An antibody Fv against a PemK/MazF family toxin

The surface covered by this antibody Fv lay on a bacterial PemK/MazF family toxin of a type II toxin-antitoxin system. It comprised a loop bearing two arginines, a phenylalanine and a glutamate, and neighbouring strands that mixed hydrophobic side chains with further arginines.

Target: MTTEPGQVYLVDLGLAAKIRPMVVVSRKDANAPRALAVCAPMTTASRGSRYEIPVGRPGFLREQSFVNLQGLQSIQYHELKRMIGRLPDKEMQEVRRGLEWVFGLAGAKA

Starting Fv: VH: QVQLVQSGAEVKKPGSSVKVSCKASGGTFTKSDIHWVRQAPGQGLEWIGRIYPKDDATNYNQKFKGRATITADKSTSTAYMELSSLRSEDTAVYYCARDPEGINLFAPYWGQGTLVTVSS VL: QIQLTQSPSSLSASVGDRVTITCSASSSVALIYWYQQKPGKAPKAWIYYTSDLASGVPSRFSGSGSGTDYTLTISSLQPEDFATYYCQQGNELPLTFGGGTKVEIK

Computed backbone of the complex, before any changes:
């Protein structure tokens, strides 16, 4: 299995955790050393912070949605239950800019 | 059990408007998208737009922008699609369809269809 | 907007034949939905999420594909399977359908 950035999956983390949509933010790598993808959850509950990247109401979601970069985590491939959509490149550019800021990278403004 | 019941067939003149109703029963009306899709005689399916009744958020196919208006009445669990400035090519069966899953646009529940005939 | 091209537009096949219908998207989509429509009836949800059969759909139906290329396959065509089949993408607005594939029993 090889994931691509922008793919949105329903993710099941097991026990008590609800299934929720998460977007893959890690690079495509057919030779990845582990069966893991780095993902951020999608939410309809924004606090208006720089951590929440608005992605509008894409065709595969019914409500105004955000990518919550504060919820970034690695997801095992078997926890990626079903791909439900893909974020367009424009929205993924904003997600990447948000990640630069979250990690304090040289291209991001303080 | 989810059901969608549409208003009856209509015959309209060019330049007029039509308003088709779609009464939903079963499930929670406010938590399902209602889609409108049409099919001209002998033709394929064409998406007109959708509404999310919880907040009345709408999206329209740009082909129908300015002519189509989709609304919902939560008190009667009824969605409406109004198409204005009718032309002969608007002759079609108009369907409402309901997507209860929330995170996809697969609509397992369809109304019976409403034939709208536009003729001079 | 994403165009879906179905092939063939129509076909005739005998009972027991294997039938394959293709759906090709003008740009990458994550998944495809399939509908079956019989004359005078509303479309019925048939396959969702590319490969998941809707309730009551016989196991002779299957769906597959990724990216731009998707298929619906009937492993052994039955008389009740004659209908028109439509693919649909929901990744980007406007939602779009393929032009349909009419399956006739010969």

Fv residues are marked HC (heavy chain) or LC (light chain) and numbered sequentially along each chain; unmarked residues belong to the toxin. All structures and binding outcomes were predicted by computation rather than measured. Each mutant was compared with its parent, the best design up to that point.

HC K31I + LC L31F replaced a lysine whose backbone hydrogen-bonded to Arg62 and a leucine resting against Ile84. Predicted binding was weaker. No reliable structure emerged to show which mutation was responsible.

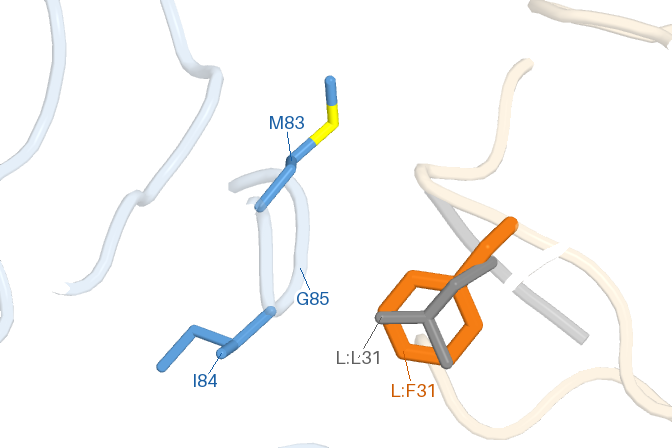
LC L31F near Met83, Ile84 and Gly85, with the old side chain gray, the new one orange and toxin residues blue. In every panel, a dashed line is a polar contact in that particular model; the text counts only contacts that most of the models share.

HC N104Y altered a CDR-H3 residue that only grazed Phe60. The modelled interface deteriorated sharply, and the Fv could not be placed with confidence. There may have been too little room for a ring.

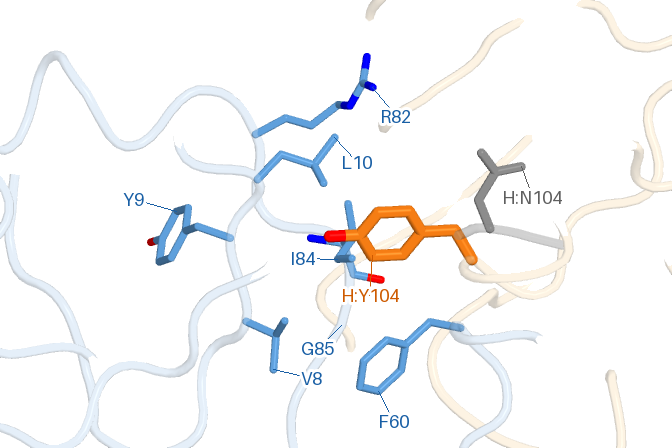
HC N104Y overlaid on the parent's pose, near Leu10, Phe60 and Ile84.

HC R50E + LC Y49S changed an arginine that lay against Arg57, despite their like charges, and hydrogen-bonded to its backbone, along with a tyrosine touching Arg82. The pair was predicted to diminish binding greatly. The geometry was uncertain, but lost contacts may have outweighed any gain in charge complementarity.

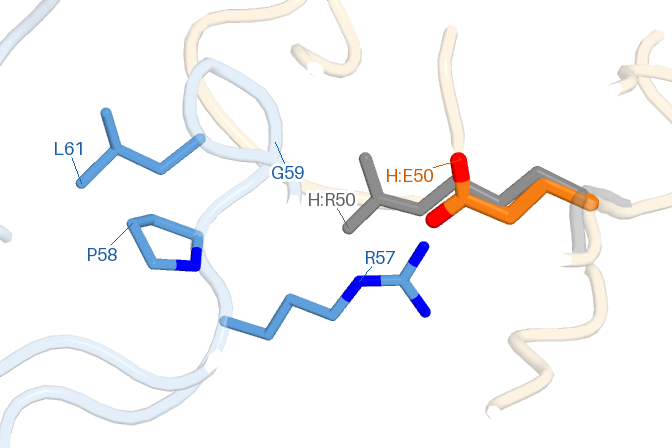
HC R50E overlaid on the parent's pose, beside Arg57, Pro58, Gly59 and Leu61.

In LC A30F + LC Y49Q, the original alanine sat against Met83 and Gly85, and the tyrosine against Arg82. Predicted binding was much weaker, with no dependable model of the complex. Crowding at the first site and loss of the ring at the second were both plausible causes.

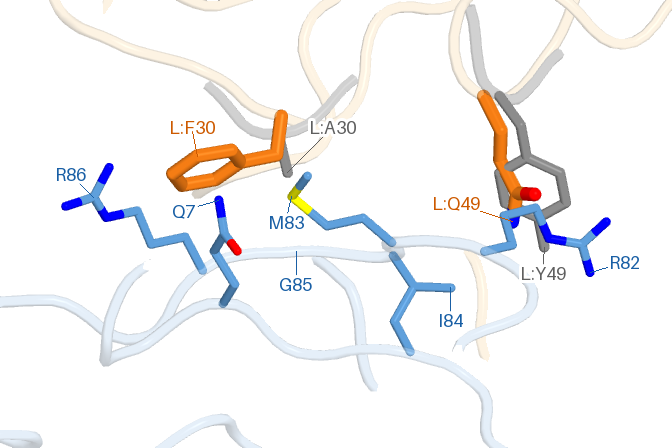
LC A30F + LC Y49Q overlaid on the parent's pose, along Arg82 to Arg86.

HC G102F + HC N104F replaced a glycine whose backbone hydrogen-bonded to Arg62 and the asparagine at the edge of Phe60. The modelled interface deteriorated severely and its arrangement became uncertain. The loop perhaps could not accommodate the added bulk.

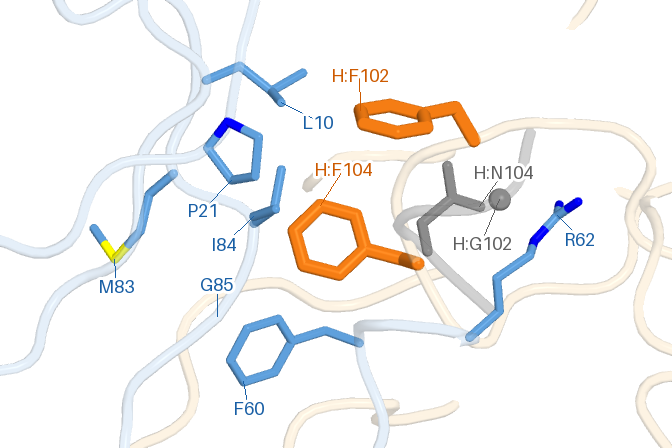
HC G102F + HC N104F overlaid on the parent's pose, near Leu10, Phe60, Arg62 and Ile84.

HC P100L + HC I103V involved a proline with a backbone hydrogen bond to Arg62 and an isoleucine touching Leu10 and Ile84. Predicted binding was stronger, and this mutant became the parent. Both new residues kept those contacts. Arg62 gained a salt bridge to HC Asp99 and contact with HC Asp33 but lost its bond to HC Lys31, while HC Leu105 reached Phe60. The loop may have resettled, though neither mutation could be credited alone.

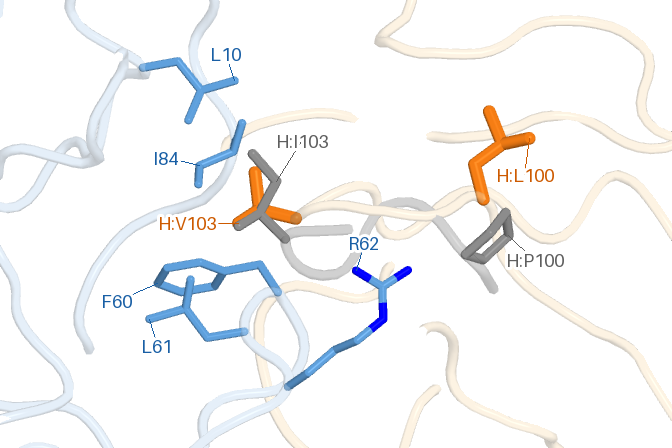
HC P100L + HC I103V with Leu10, Phe60, Arg62 and Ile84.

HC G102R + LC L93Q exchanged the glycine bonded to Arg62 and a leucine lying over Gly59. Binding was predicted to be far weaker. Without a trustworthy structure, repulsion from Arg62 and loss of nonpolar contact remained only possibilities.

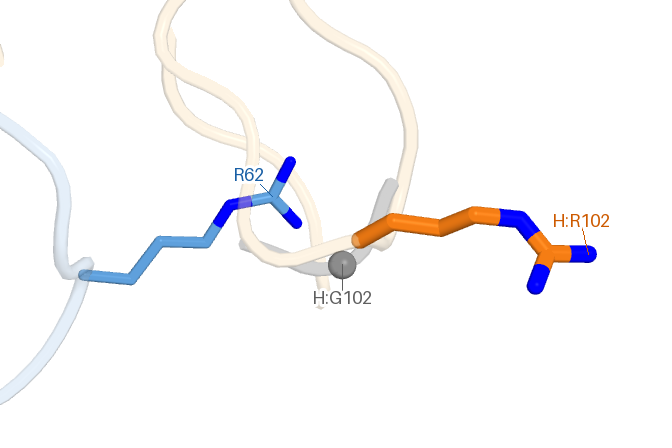
HC G102R beside Arg62.

LC Y49F removed the hydroxyl from the tyrosine against Arg82. Predicted binding was essentially unchanged, and the parent was retained. Phenylalanine made the same contact, suggesting that the ring sufficed.

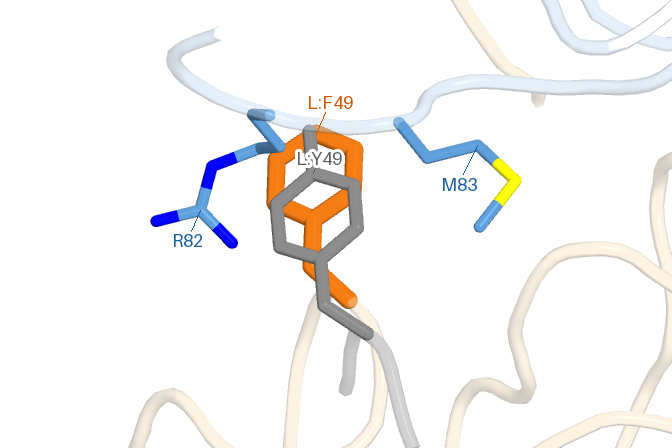
LC Y49F with Arg82 and Met83.

LC G90R added a side chain to a CDR-L3 residue that shared a main-chain hydrogen bond with Phe60. The mutation was predicted to boost binding greatly and was carried forward. That bond persisted and HC Leu105 shifted from Gly59 to Leu61, while the HC Asp99 salt bridge and a bond from HC Arg50 to Gly59 disappeared. The arginine itself made no new contact with the toxin, so the size of the gain was unexplained.

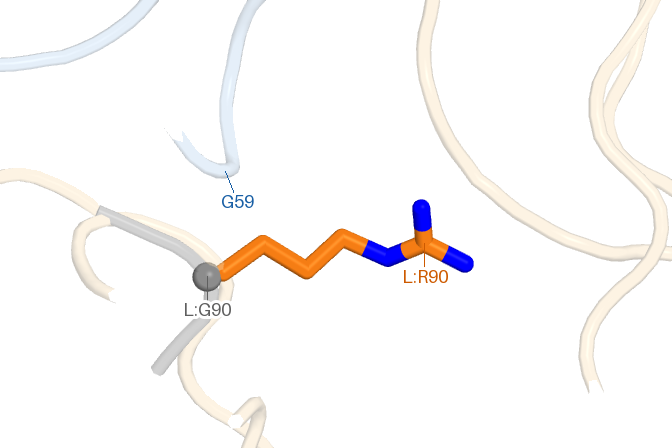
LC G90R near Gly59.

HC L100P + LC L31N restored proline where the backbone bonded to Arg62 and replaced the leucine against Ile84. The modelled interface improved, making this mutant the parent. The Arg62 bond remained, LC Asn31 hydrogen-bonded to the Met83 backbone, and LC Tyr49 now touched Ile84, although LC Asn91 left Phe60. A small amide probably suited the strand's exposed backbone, but its effect was not separated from the proline's.

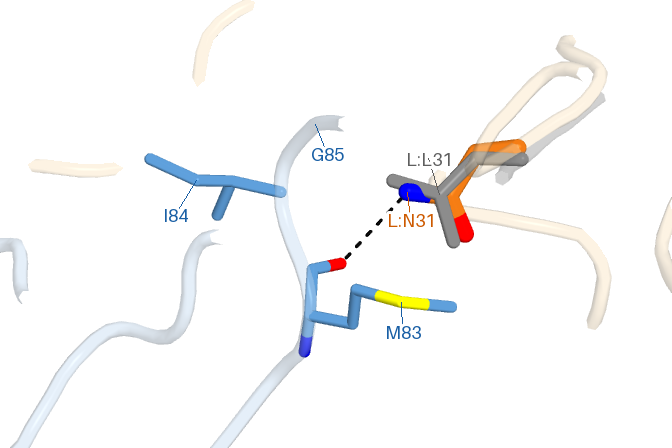
LC L31N beside Met83, Ile84 and Gly85.

HC G102A + LC Y49R changed the glycine bonded to Arg62 and the tyrosine spanning Arg82 and Ile84. Together they were predicted to diminish binding. The alanine scarcely reached Arg62, and the arginine lost Ile84 while bringing positive charge against Arg82. HC Asn104 took over Leu10 from HC Val103, and HC Leu105 lost Phe60. Either mutation could have contributed.

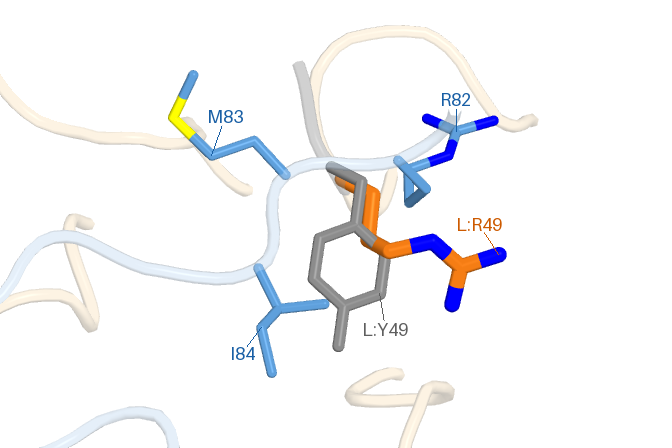
LC Y49R with Arg82, Met83 and Ile84.

LC A30D put an acid in place of the alanine touching Met83 and Gly85. Predicted binding was weaker. The aspartate kept both contacts and formed a salt bridge with Arg86, and HC Asn104 bonded to Arg82, but LC Asn91 lost its hydrogen bond to the Arg86 backbone. That loss, or the cost of desolvating a carboxylate, may have exceeded the gains.

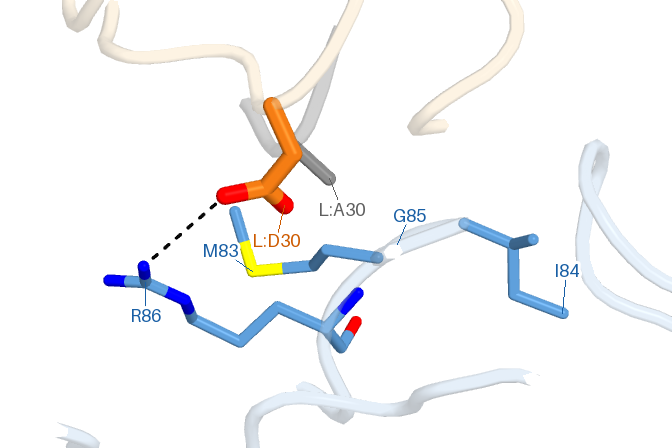
LC A30D beside Met83, Gly85 and Arg86.

HC E101Q neutralized a glutamate that merely brushed Arg62. The modelled interface held about level, and the mutation was not kept. Glutamine made no lasting contact, and HC Ala57 lost a backbone bond to Arg57. The charge apparently mattered little here.

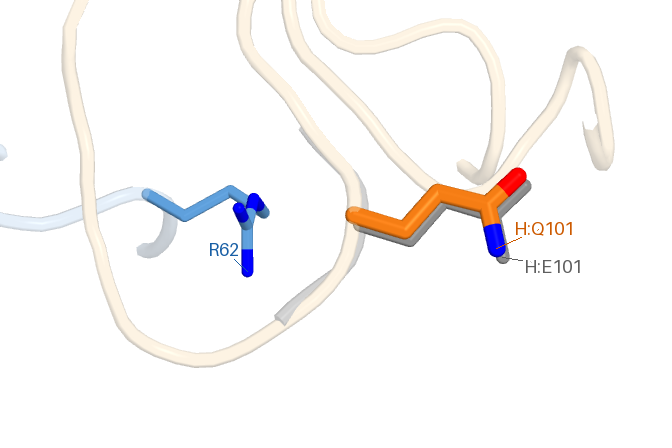
HC E101Q near Arg62.

HC S32D + HC N59W replaced a serine at the fringe of Arg62 and an asparagine hydrogen-bonded to Arg57. A large deterioration of the modelled interface followed. The aspartate stayed peripheral, and the tryptophan leaned on Arg57 without the hydrogen bond. HC Asp33 switched its salt bridge from Arg57 to Arg62, and HC Arg50 lost its bond to the Arg57 backbone. New contacts, including a salt bridge from HC Asp55 to Arg57, seemingly did not make up for the disturbed network.

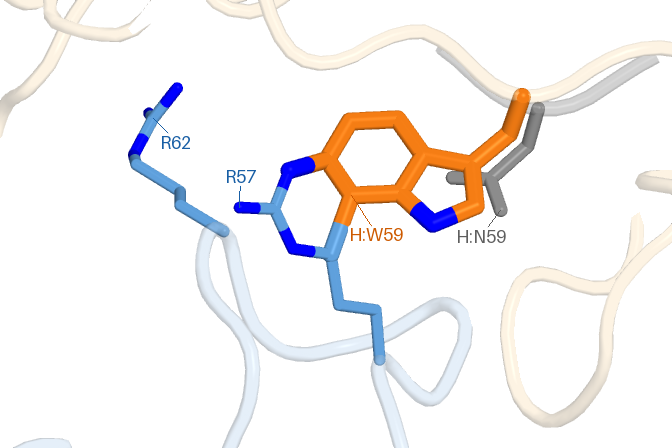
HC N59W with Arg57 and Arg62.

HC G102F, on its own, replaced the glycine whose backbone held Arg62. It was predicted to diminish binding. The hydrogen bond gave way to a glancing contact, as it had with alanine, suggesting that the loop needed a conformation or a close fit that favored glycine.

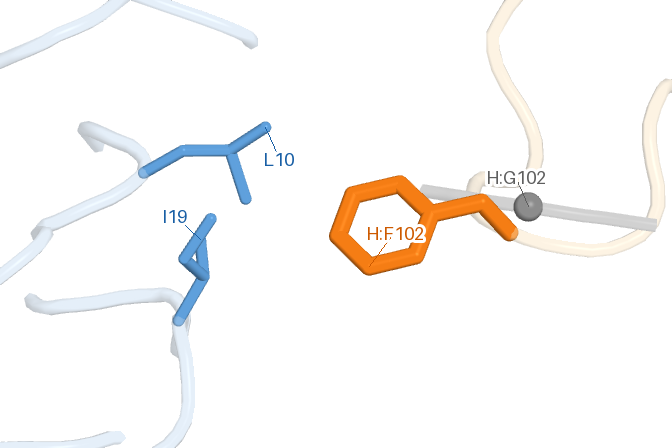
HC G102F near Leu10 and Ile19.

The best design overall was HC I103V + LC L31N + LC G90R. Its interface was modelled with confidence, and its predicted binding was much stronger than that of the starting Fv.

Final Fv: VH: QVQLVQSGAEVKKPGSSVKVSCKASGGTFTKSDIHWVRQAPGQGLEWIGRIYPKDDATNYNQKFKGRATITADKSTSTAYMELSSLRSEDTAVYYCARDPEGVNLFAPYWGQGTLVTVSS VL: QIQLTQSPSSLSASVGDRVTITCSASSSVANIYWYQQKPGKAPKAWIYYTSDLASGVPSRFSGSGSGTDYTLTISSLQPEDFATYYCQQRNELPLTFGGGTKVEIK

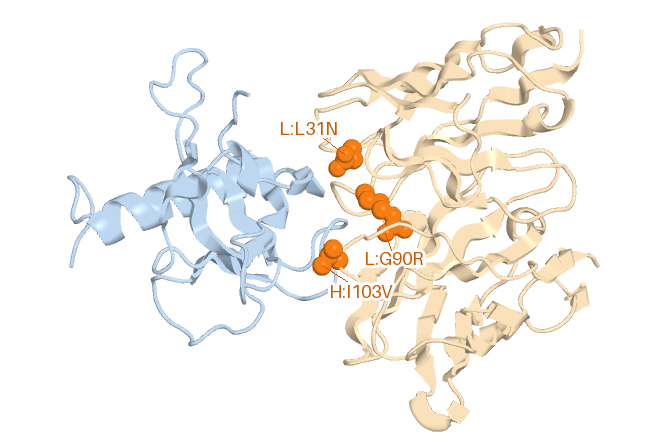
The final complex, with the toxin pale blue, the Fv pale orange and the side chains of HC I103V + LC L31N + LC G90R as orange spheres.

At the toxin's loop, the predictions favored a polar network around Arg57, supplied by HC Asp33, HC Arg50 and HC Asn59. Arg62 and Glu63 were met by the ring of HC Tyr52, with HC Lys54 pairing with the glutamate and the backbones of HC Pro100 and HC Gly102 holding the arginine. Aliphatic side chains at HC 103, HC 105 and LC 93 covered Leu10 and the stretch from Gly59 to Leu61, and arginine was strongly preferred to glycine at LC 90.

Along the strand, the predictions favored a small, neutral residue at LC 30, a hydrogen-bonding amide at LC 31 and an aromatic ring at LC 49, with LC Asp52 and LC Asn91 engaging Arg82 and Arg86. They disfavored replacing HC Gly102, a ring at HC 104 and an acid at LC 30. On the evidence of double mutants only, they also argued against disturbing the Arg57 network or removing the ring at LC 49.